Researcher: A helix-borne glutamate, ringed by three antibody arginines, marks this site on a death domain-containing protein from oysters (Ostreidae).

The target is: MAGVQTTERPPTDKELLLVSKHIGADFQLLGVGLGLTNAQIEQIRMNHSFSVQTQIFQMLIAWRNKEGRQATVKKFLEAVNDSSIDVDGEELERIFQL

The starting antibody Fv is: VH: QVQLQQSGPGLVKPSQTLSLTCGISGDSSLSKNSYWNWLRQSPSRGLEWLGRTNSRSSGKNDYAVSMKSRITINPDTSRNQFSLQLNSVTPEDTAVYYCARRELRIIEEQDGDFFVWGRGTLVTVSS VL: QSVLTQPPSASGTPGQRVTISCSGSSSNIGDYLVNWYQQVPGKPPKLLIYYDDERPSGVSDRFSGSKSGTSASLAISGLQSEDEADYYCEARDDDLSERVFGGGTKLTVL

Predicted structure:
Amino acid sequence: MAGVQTTERPPTDKELLLVSKHIGADFQLLGVGLGLTNAQIEQIRMNHSFSVQTQIFQMLIAWRNKEGRQATVKKFLEAVNDSSIDVDGEELERIFQL
Amino acid sequence: QVQLQQSGPGLVKPSQTLSLTCGISGDSSLSKNSYWNWLRQSPSRGLEWLGRTNSRSSGKNDYAVSMKSRITINPDTSRNQFSLQLNSVTPEDTAVYYCARRELRIIEEQDGDFFVWGRGTLVTVSS
Amino acid sequence: QSVLTQPPSASGTPGQRVTISCSGSSSNIGDYLVNWYQQVPGKPPKLLIYYDDERPSGVSDRFSGSKSGTSASLAISGLQSEDEADYYCEARDDDLSERVFGGGTKLTVL
């Protein structure tokens, strides 16, 4: 069997939950980089006002739902890199089994 | 293209501290999306990862479990360099030491140098 | 002893295909992607294959990687004299919480 394209798959719910624990208050930069609108991010903030981690997790779920199978681990990591958010990228790679 | 310039003494006495510096030049610096690593290589142990730092404000150093008690890696953004300090060395720490840059992002159509190594510095630990 | 096991040597003649194995466990190769490095004598290692089977820009398509279970393999087709080097596999390991390397394989081109 040819090598597995682990980065060409959507992240699982568990992976997005774990990732959300490593993203901080600057998560809006990531959301925009993933192609979410400011209005979508604001709605998530309003819907989950009690927990920034829940806001981050729901934002990631919304992105994955929006893009379907095109919401890949590769595109997520590219958006993290391009948005320059303050996150430990080695922990993200460990979570995604890279 | 990023270039890594290593400096530091090639001879260290047992029980002393090994100190090396890696300067960064080219189109990269101690930037927010790069991880700056130290590794070493010896005939008896082969290649070993020692640790890394990230120059972000919330960046975290991460060290190999075997090295945690003796190692410190420090970024110096004002000089665009990062350092390795390894305390209490023994002759078993004799190795070629490498600094290296690792990128988070996957770059397939660009220069594929997301893990770029310096030229290496032989450090001998001997009386 | 290296966490990932490679044969200490391999050889071939120009034009042949050579494979280099890398044996690990479920805590490393079984869970994580494998990278390969080429090291020419006197020089630092250089990335050859990443994420099991991807080639960086500038690496010949004569080099390919594959993985099955807890073992990985580097294949070199159309062997050339400049392929004579040391080759290392590498992966993340859960038990050590870091990246681990194979012991290296010295490839000789006869």
């Amino acid at each position: 069997m040819a090598g597995v394209q682990t980065t060409e798959r959507p992240p699982t719910d568990k992976e997005l939950l774990l990732v959300s624990k490593h993203i901080g208050a600057d998560f809006q930069l990531l959301g925009v980089g993933l192609g979410l609108t400011n209005a979508q991010i604001e709605q998530i903030r309003m819907n989950h006002s009690f927990s920034v981690q829940t806001q981050i997790f729901q934002m990631l779920i919304a992105w994955r739902n929006k893009e379907g199978r095109q919401a890949t681990v590769k595109k997520f990591l590219e958006a993290v890199n391009d948005s320059s958010i303050d996150v430990d990228g080695e922990e993200l790679e460990r979570i995604f089994q890279l | 293209q990023v270039q890594l310039q290593q400096s530091g003494p090639g001879l260290v006495k047992p029980s002393q501290t090994l100190s090396l510096t890696c300067g960064i030049s080219g189109d990269s610096s101690l930037s927010k999306n790069s991880y700056w690593n130290w590794l070493r290589q010896s005939p008896s142990r082969g290649l070993e990862w020692l640790g890394r730092t990230n120059s972000r404000s919330s960046g975290k150093n991460d060290y190999a479990v075997s090295m945690k008690s003796r190692i410190t890696i420090n970024p110096d953004t004002s000089r665009n360099q990062f350092s390795l300090q390894l305390n209490s060395v023994t002759p078993e720490d004799t190795a070629v030491y490498y600094c290296a840059r690792r990128e988070l992002r996957i770059i397939e159509e660009q220069d594929g140098d997301f893990f770029v190594w310096g030229r290496g510095t032989l450090v001998t630990v001997s009386s | 002893q290296s966490v990932l096991t490679q044969p200490p040597s391999a050889s071939g003649t120009p034009g042949q295909r050579v494979t280099i194995s890398c044996s690990g466990s479920s805590s490393n190769i079984g869970d994580y992607l494998v990278n390969w490095y080429q090291q020419v004598p006197g020089k630092p290692p250089k990335l050859l294959i990443y994420y099991d089977d991807e080639r960086p820009s500038g690496v010949s398509d004569r080099f390919s990687g594959s993985k099955s279970g807890t073992s990985a393999s580097l294949a070199i087709s159309g062997l050339q004299s400049e392929d004579e080097a040391d080759y290392y596999c590498e992966a993340r390991d859960d038990d050590l919480s870091e990246r681990v390397f194979g012991g290296g394989t010295k490839l000789t081109v006869l």

Modeller: That glutamate is E90. Numbering runs sequentially along each chain, and residues without a chain name are the target's. Every structure here is predicted, and every effect comes from comparing computed interfaces, with nothing measured.

Researcher: Light-chain Y32 rests against R94 and Q97, and light-chain L33 against T6 and L98. Is the effect of light-chain Y32G plus L33Y on affinity positive, negative, or null?

Modeller: Strongly negative, by prediction. No reliable pose emerges. Removing one ring and adding another next door may spoil the fit.

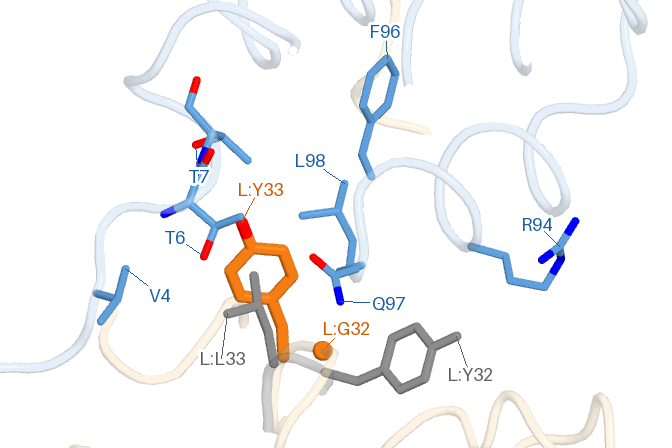
Light-chain Y32G and L33Y overlaid on the parent's pose near T6, R94, Q97 and L98, with old side chains gray, new ones orange and target residues blue. The close-ups each come from a single predicted structure, whose polar contacts are dashed; the text follows the consensus of the predictions, so the two can differ.

Researcher: Heavy-chain R102 forms salt bridges with E90 and E93, while heavy-chain I106 grazes K74. Do heavy-chain R102W and I106L reduce affinity?

Modeller: Yes, predicted affinity falls sharply, and the pose becomes uncertain. Losing a positive charge beside two glutamates is the likelier cause, though neither swap is isolated.

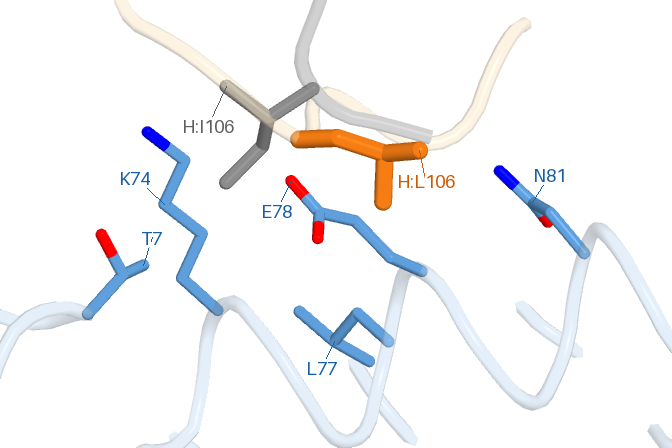
Heavy-chain I106L near K74, L77 and E78.

Researcher: Light-chain R92 pairs with E90 and touches R94; light-chain R99 pairs with E90 and E93. Can I order light-chain R92H with R99S without risking binding?

Modeller: No, expect a large drop. The antibody cannot be placed confidently, plausibly because histidine and serine lack arginine's reach and dependable charge.

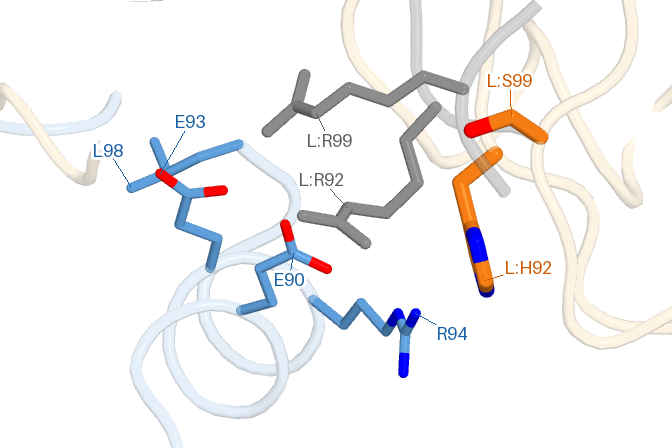
Light-chain R92H and R99S near E90, E93 and R94.

Researcher: Heavy-chain R105 contacts E78 and N81 and bridges to D82. Quick check on heavy-chain R105G with light-chain R99S, again removing a partner of E90 and E93: gain, loss, or wash?

Modeller: A large predicted loss, with no trustworthy pose. The light-chain swap shared with the previous candidate is a suspect, but never appears alone.

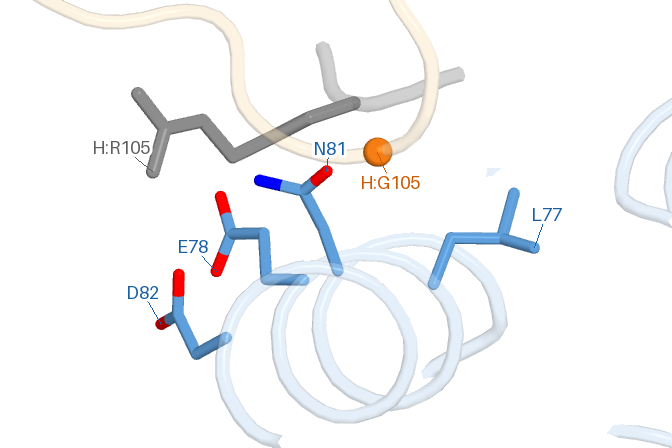
Heavy-chain R105G overlaid on the parent's pose near E78, N81 and D82.

Researcher: Heavy-chain R56 touches D86 and hydrogen-bonds to V87's backbone; light-chain E54 has no stable contact. Do heavy-chain R56G and light-chain E54Q leave affinity intact?

Modeller: Yes, predicted affinity is about the same. The glycine skims D86 and the glutamine V4. New bonds from heavy-chain K32 and N33 to the target's backbone may compensate. The parent stays.

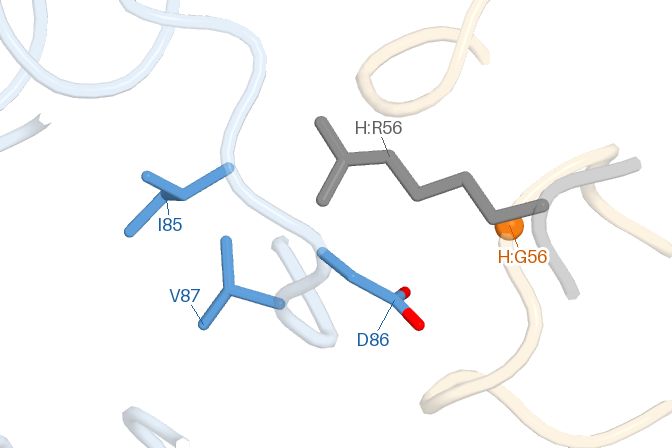
Heavy-chain R56G near D86 and V87.

Researcher: Heavy-chain Y35 bonds to the V87 and G89 backbones and lies along D88 to E90. Light-chain Y32 meets R94 and Q97. Are heavy-chain Y35F and light-chain Y32D together positive, negative, or null?

Modeller: Strongly negative in the prediction, leaving the pose unresolved. Phenylalanine lacks the bonding hydroxyl, and aspartate trades a ring for negative charge near an acidic target. Either could hurt.

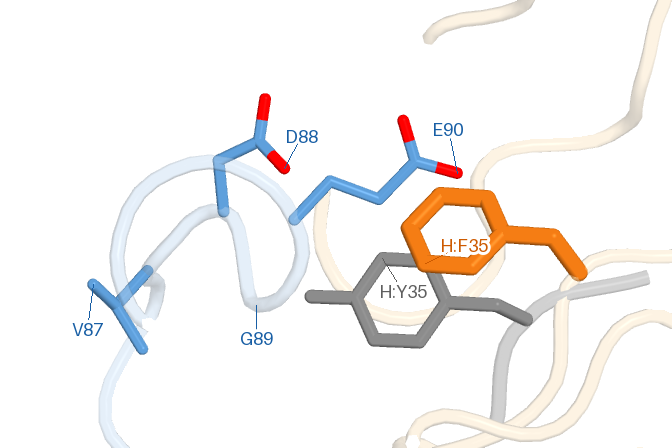
Heavy-chain Y35F near V87, G89 and E90.

Researcher: Heavy-chain R102 bridges to E90 and E93, and light-chain D53 brushes A2 to V4. Do heavy-chain R102K and light-chain D53G reduce affinity?

Modeller: No, modelled affinity seems steady. The glycine loses contact, but lysine keeps both salt bridges, suggesting that positive charge suffices there. The starting design remains the parent.

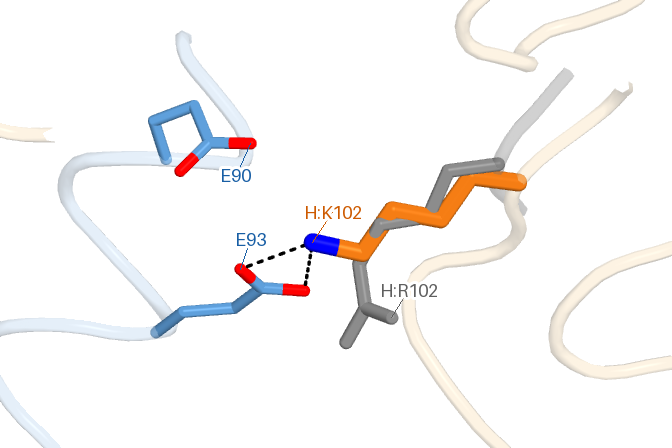
Heavy-chain R102K near E90 and E93.

Researcher: Heavy-chain K60 just reaches D88, while heavy-chain R105 meets E78, N81 and D82. Can I order heavy-chain K60R with R105V without losing binding?

Modeller: Yes, binding is predicted to improve, and this becomes the parent. The arginine bridges to D86 and bonds to V87's backbone, while valine settles against L77. Longer reach and hydrophobic contact may both help, although neighbouring salt bridges also rearrange.

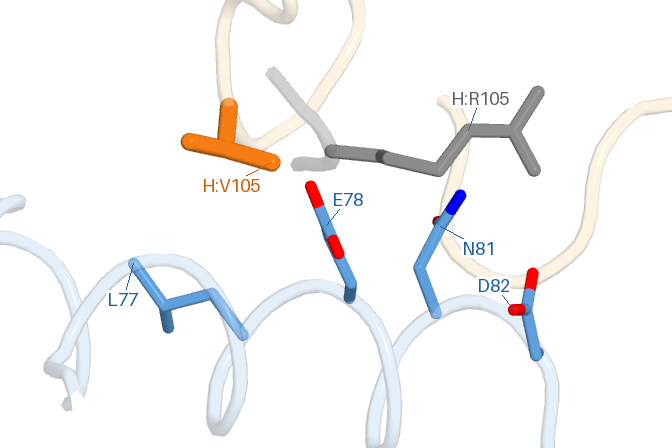
Heavy-chain R105V near L77, E78 and D82.

Researcher: Heavy-chain S31 has no lasting contact, and heavy-chain I107 leans on E78. Heavy-chain S31R with I107R: gain, loss, or wash?

Modeller: A predicted gain, and both swaps carry forward. Heavy-chain R107 keeps the E78 contact and restores a salt bridge to D82. That probably matters more, since heavy-chain R31 finds no steady partner.

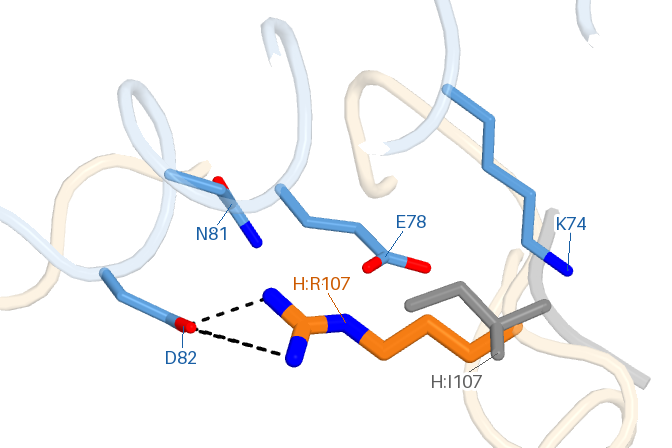
Heavy-chain I107R near E78 and D82.

Researcher: Heavy-chain N54 grazes V87, and heavy-chain S57 touches nothing consistently. Do heavy-chain N54D and S57G leave affinity unchanged?

Modeller: No, predicted affinity actually increases, giving a new parent. The aspartate bonds to G89's backbone despite D88's like charge nearby, and the glycine brushes I85 and D86. Heavy-chain Y35 gains a bond to E93, and heavy-chain R56 one to N81. Glycine's flexibility may let the loop settle better.

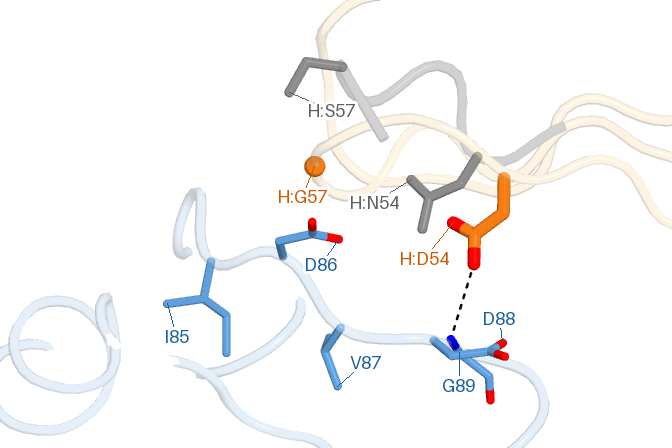
Heavy-chain N54D and S57G near D86, D88 and G89.

Researcher: Heavy-chain K32 lacks a regular partner; heavy-chain E108 bridges to K74 but sits near E8. Is heavy-chain K32P plus E108P positive, negative, or null?

Modeller: Negative, as modelled. The prolines only skim N81 and K74, and heavy-chain Y35 lets go of E93. The lost K74 bridge or stiffer loops could be responsible.

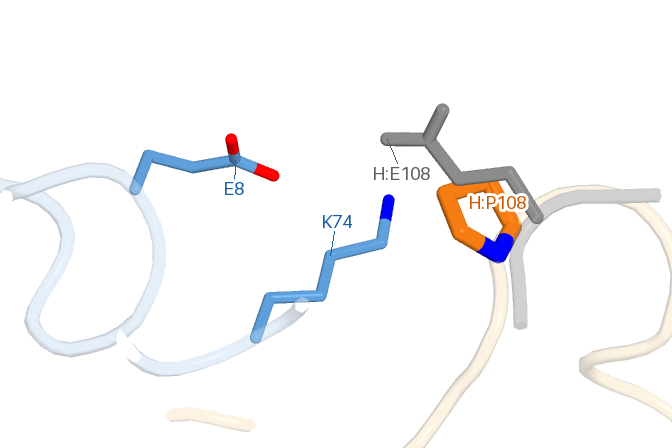
Heavy-chain E108P near E8 and K74.

Researcher: Heavy-chain N33 lightly touches N81 and S84, beside the unengaged heavy-chain K32. Does heavy-chain K32P with N33L reduce affinity?

Modeller: No, predicted affinity holds, and the parent stays. Proline meets N81 and S84, and leucine nestles among L77, V80, N81 and L92. Heavy-chain Y35 loses its bonds to E90 and E93, perhaps cancelling that benefit. This also hints that heavy-chain E108P is the previous candidate's costlier swap.

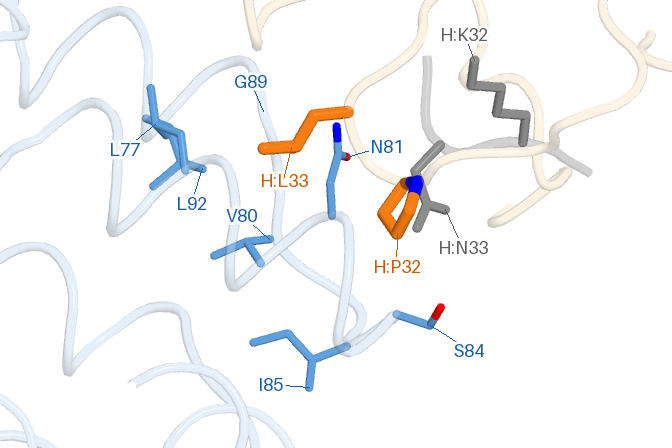
Heavy-chain K32P and N33L near V80, N81, S84 and L92, with the parent overlaid on the new pose.

Researcher: Heavy-chain R107 holds E78 and D82, and the backbone of light-chain D31 bonds to Q97. Can I safely order heavy-chain R107L with light-chain D31L?

Modeller: No, binding is expected to drop steeply. The leucines still touch E78 and Q97, but the hydrogen bonds there and the D82 bridge vanish. Nonpolar contact apparently cannot replace them.

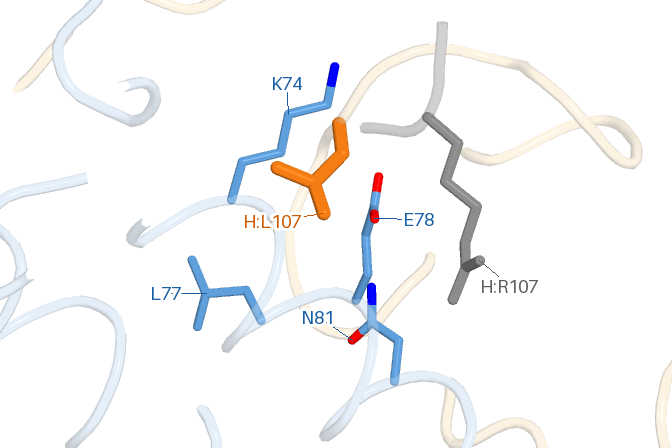
Heavy-chain R107L near E78 and N81, with the parent overlaid on the new pose.

Researcher: Heavy-chain Y35 bonds to E93 and the G89 and E90 backbones; heavy-chain R60 engages D86, V87 and D88. Heavy-chain Y35L with R60Y: gain, loss, or wash?

Modeller: A large computed loss. Both replacements make only glancing contact. Leucine's side chain cannot hydrogen-bond and tyrosine lacks positive charge, so two polar anchors probably go together.

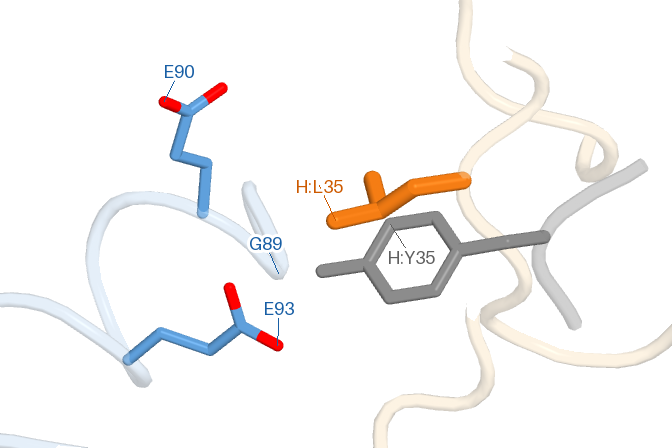
Heavy-chain Y35L near G89, E90 and E93.

Researcher: Heavy-chain G57 brushes I85 and D86, and light-chain Y32 now covers Q97 and L98. Do heavy-chain G57N and light-chain Y32M leave affinity intact?

Modeller: No, predicted affinity drops. Asparagine merely skims D86 to D88, methionine keeps only Q97, and light-chain D31 loses its Q97 bond. Reduced packing or lost loop flexibility may explain it.

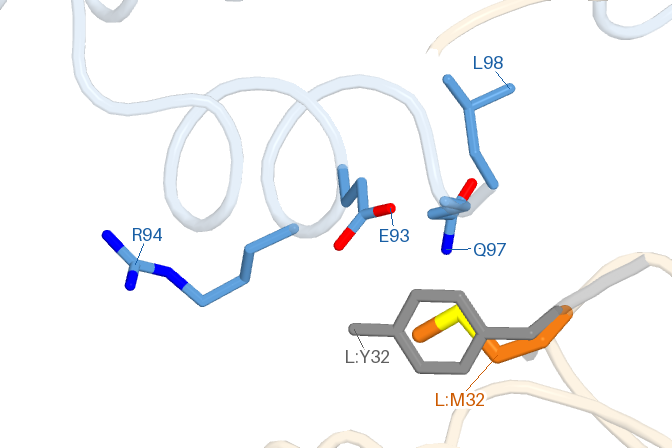
Light-chain Y32M near Q97 and L98.

Researcher: Heavy-chain L104 sits against L77, L92 and E93, while heavy-chain Y35 bonds to G89, E90 and E93. Is heavy-chain Y35F plus L104F positive, negative, or null?

Modeller: Negative, by prediction. Heavy-chain F35 keeps its packing without the hydrogen bonds, heavy-chain F104 meets V80, G89 and L92, and heavy-chain R60 trades its D86 bridge for D88. The missing hydroxyl or the added bulk could be the cause.

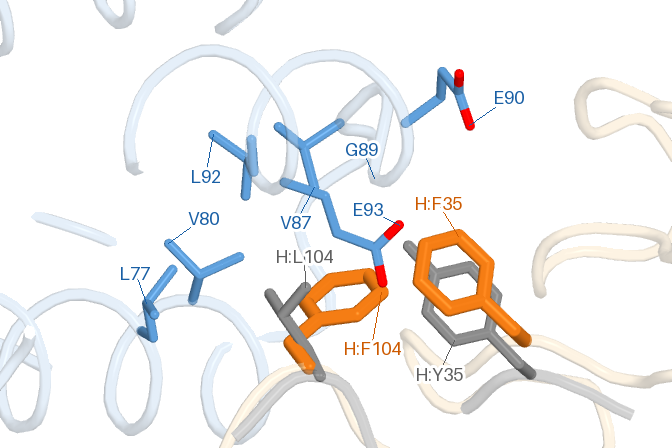
Heavy-chain Y35F and L104F near V80, G89, L92 and E93.

Researcher: Which design comes out best overall?

Modeller: The one carrying heavy-chain S31R, N54D, S57G, K60R, R105V and I107R. It is predicted to bind far better than the start, with a confidently modelled interface.

Its sequence is: VH: QVQLQQSGPGLVKPSQTLSLTCGISGDSSLRKNSYWNWLRQSPSRGLEWLGRTDSRGSGRNDYAVSMKSRITINPDTSRNQFSLQLNSVTPEDTAVYYCARRELVIREEQDGDFFVWGRGTLVTVSS VL: QSVLTQPPSASGTPGQRVTISCSGSSSNIGDYLVNWYQQVPGKPPKLLIYYDDERPSGVSDRFSGSKSGTSASLAISGLQSEDEADYYCEARDDDLSERVFGGGTKLTVL

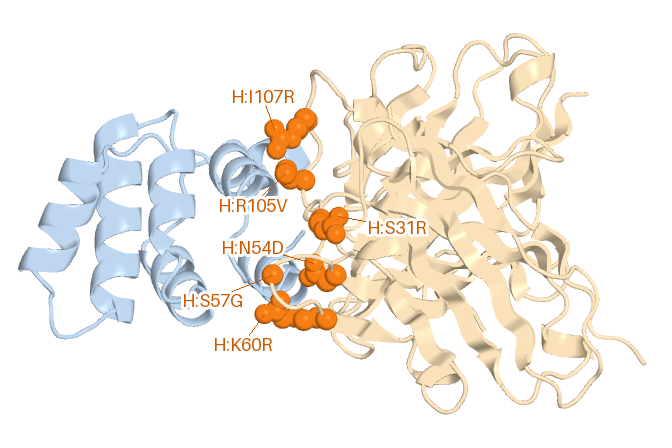
The final complex, with the target pale blue, the antibody pale orange and changed side chains as orange spheres.

Researcher: What does this target want from a binder?

Modeller: The predictions favor positive side chains facing its acidic residues: heavy-chain R107 at D82, heavy-chain R60 at D86, and heavy-chain R52 with light-chain R92 and R99 around E90 and E93. Heavy-chain position 102 accepts arginine or lysine in the starting design.

They also favor tyrosine at heavy-chain 35 for backbone hydrogen bonds, modest hydrophobic residues at heavy-chain 104 and 105 against L77, and light-chain Y32 and L33 around L98. Charge is no blanket rule, since heavy-chain D54 with G57 is favored despite nearby D88.

They argue against stripping charge from the glutamates' partners or heavy-chain 107, replacing either of those tyrosines, or putting proline at heavy-chain 108. Because the swaps come in pairs, each single-position preference remains an inference.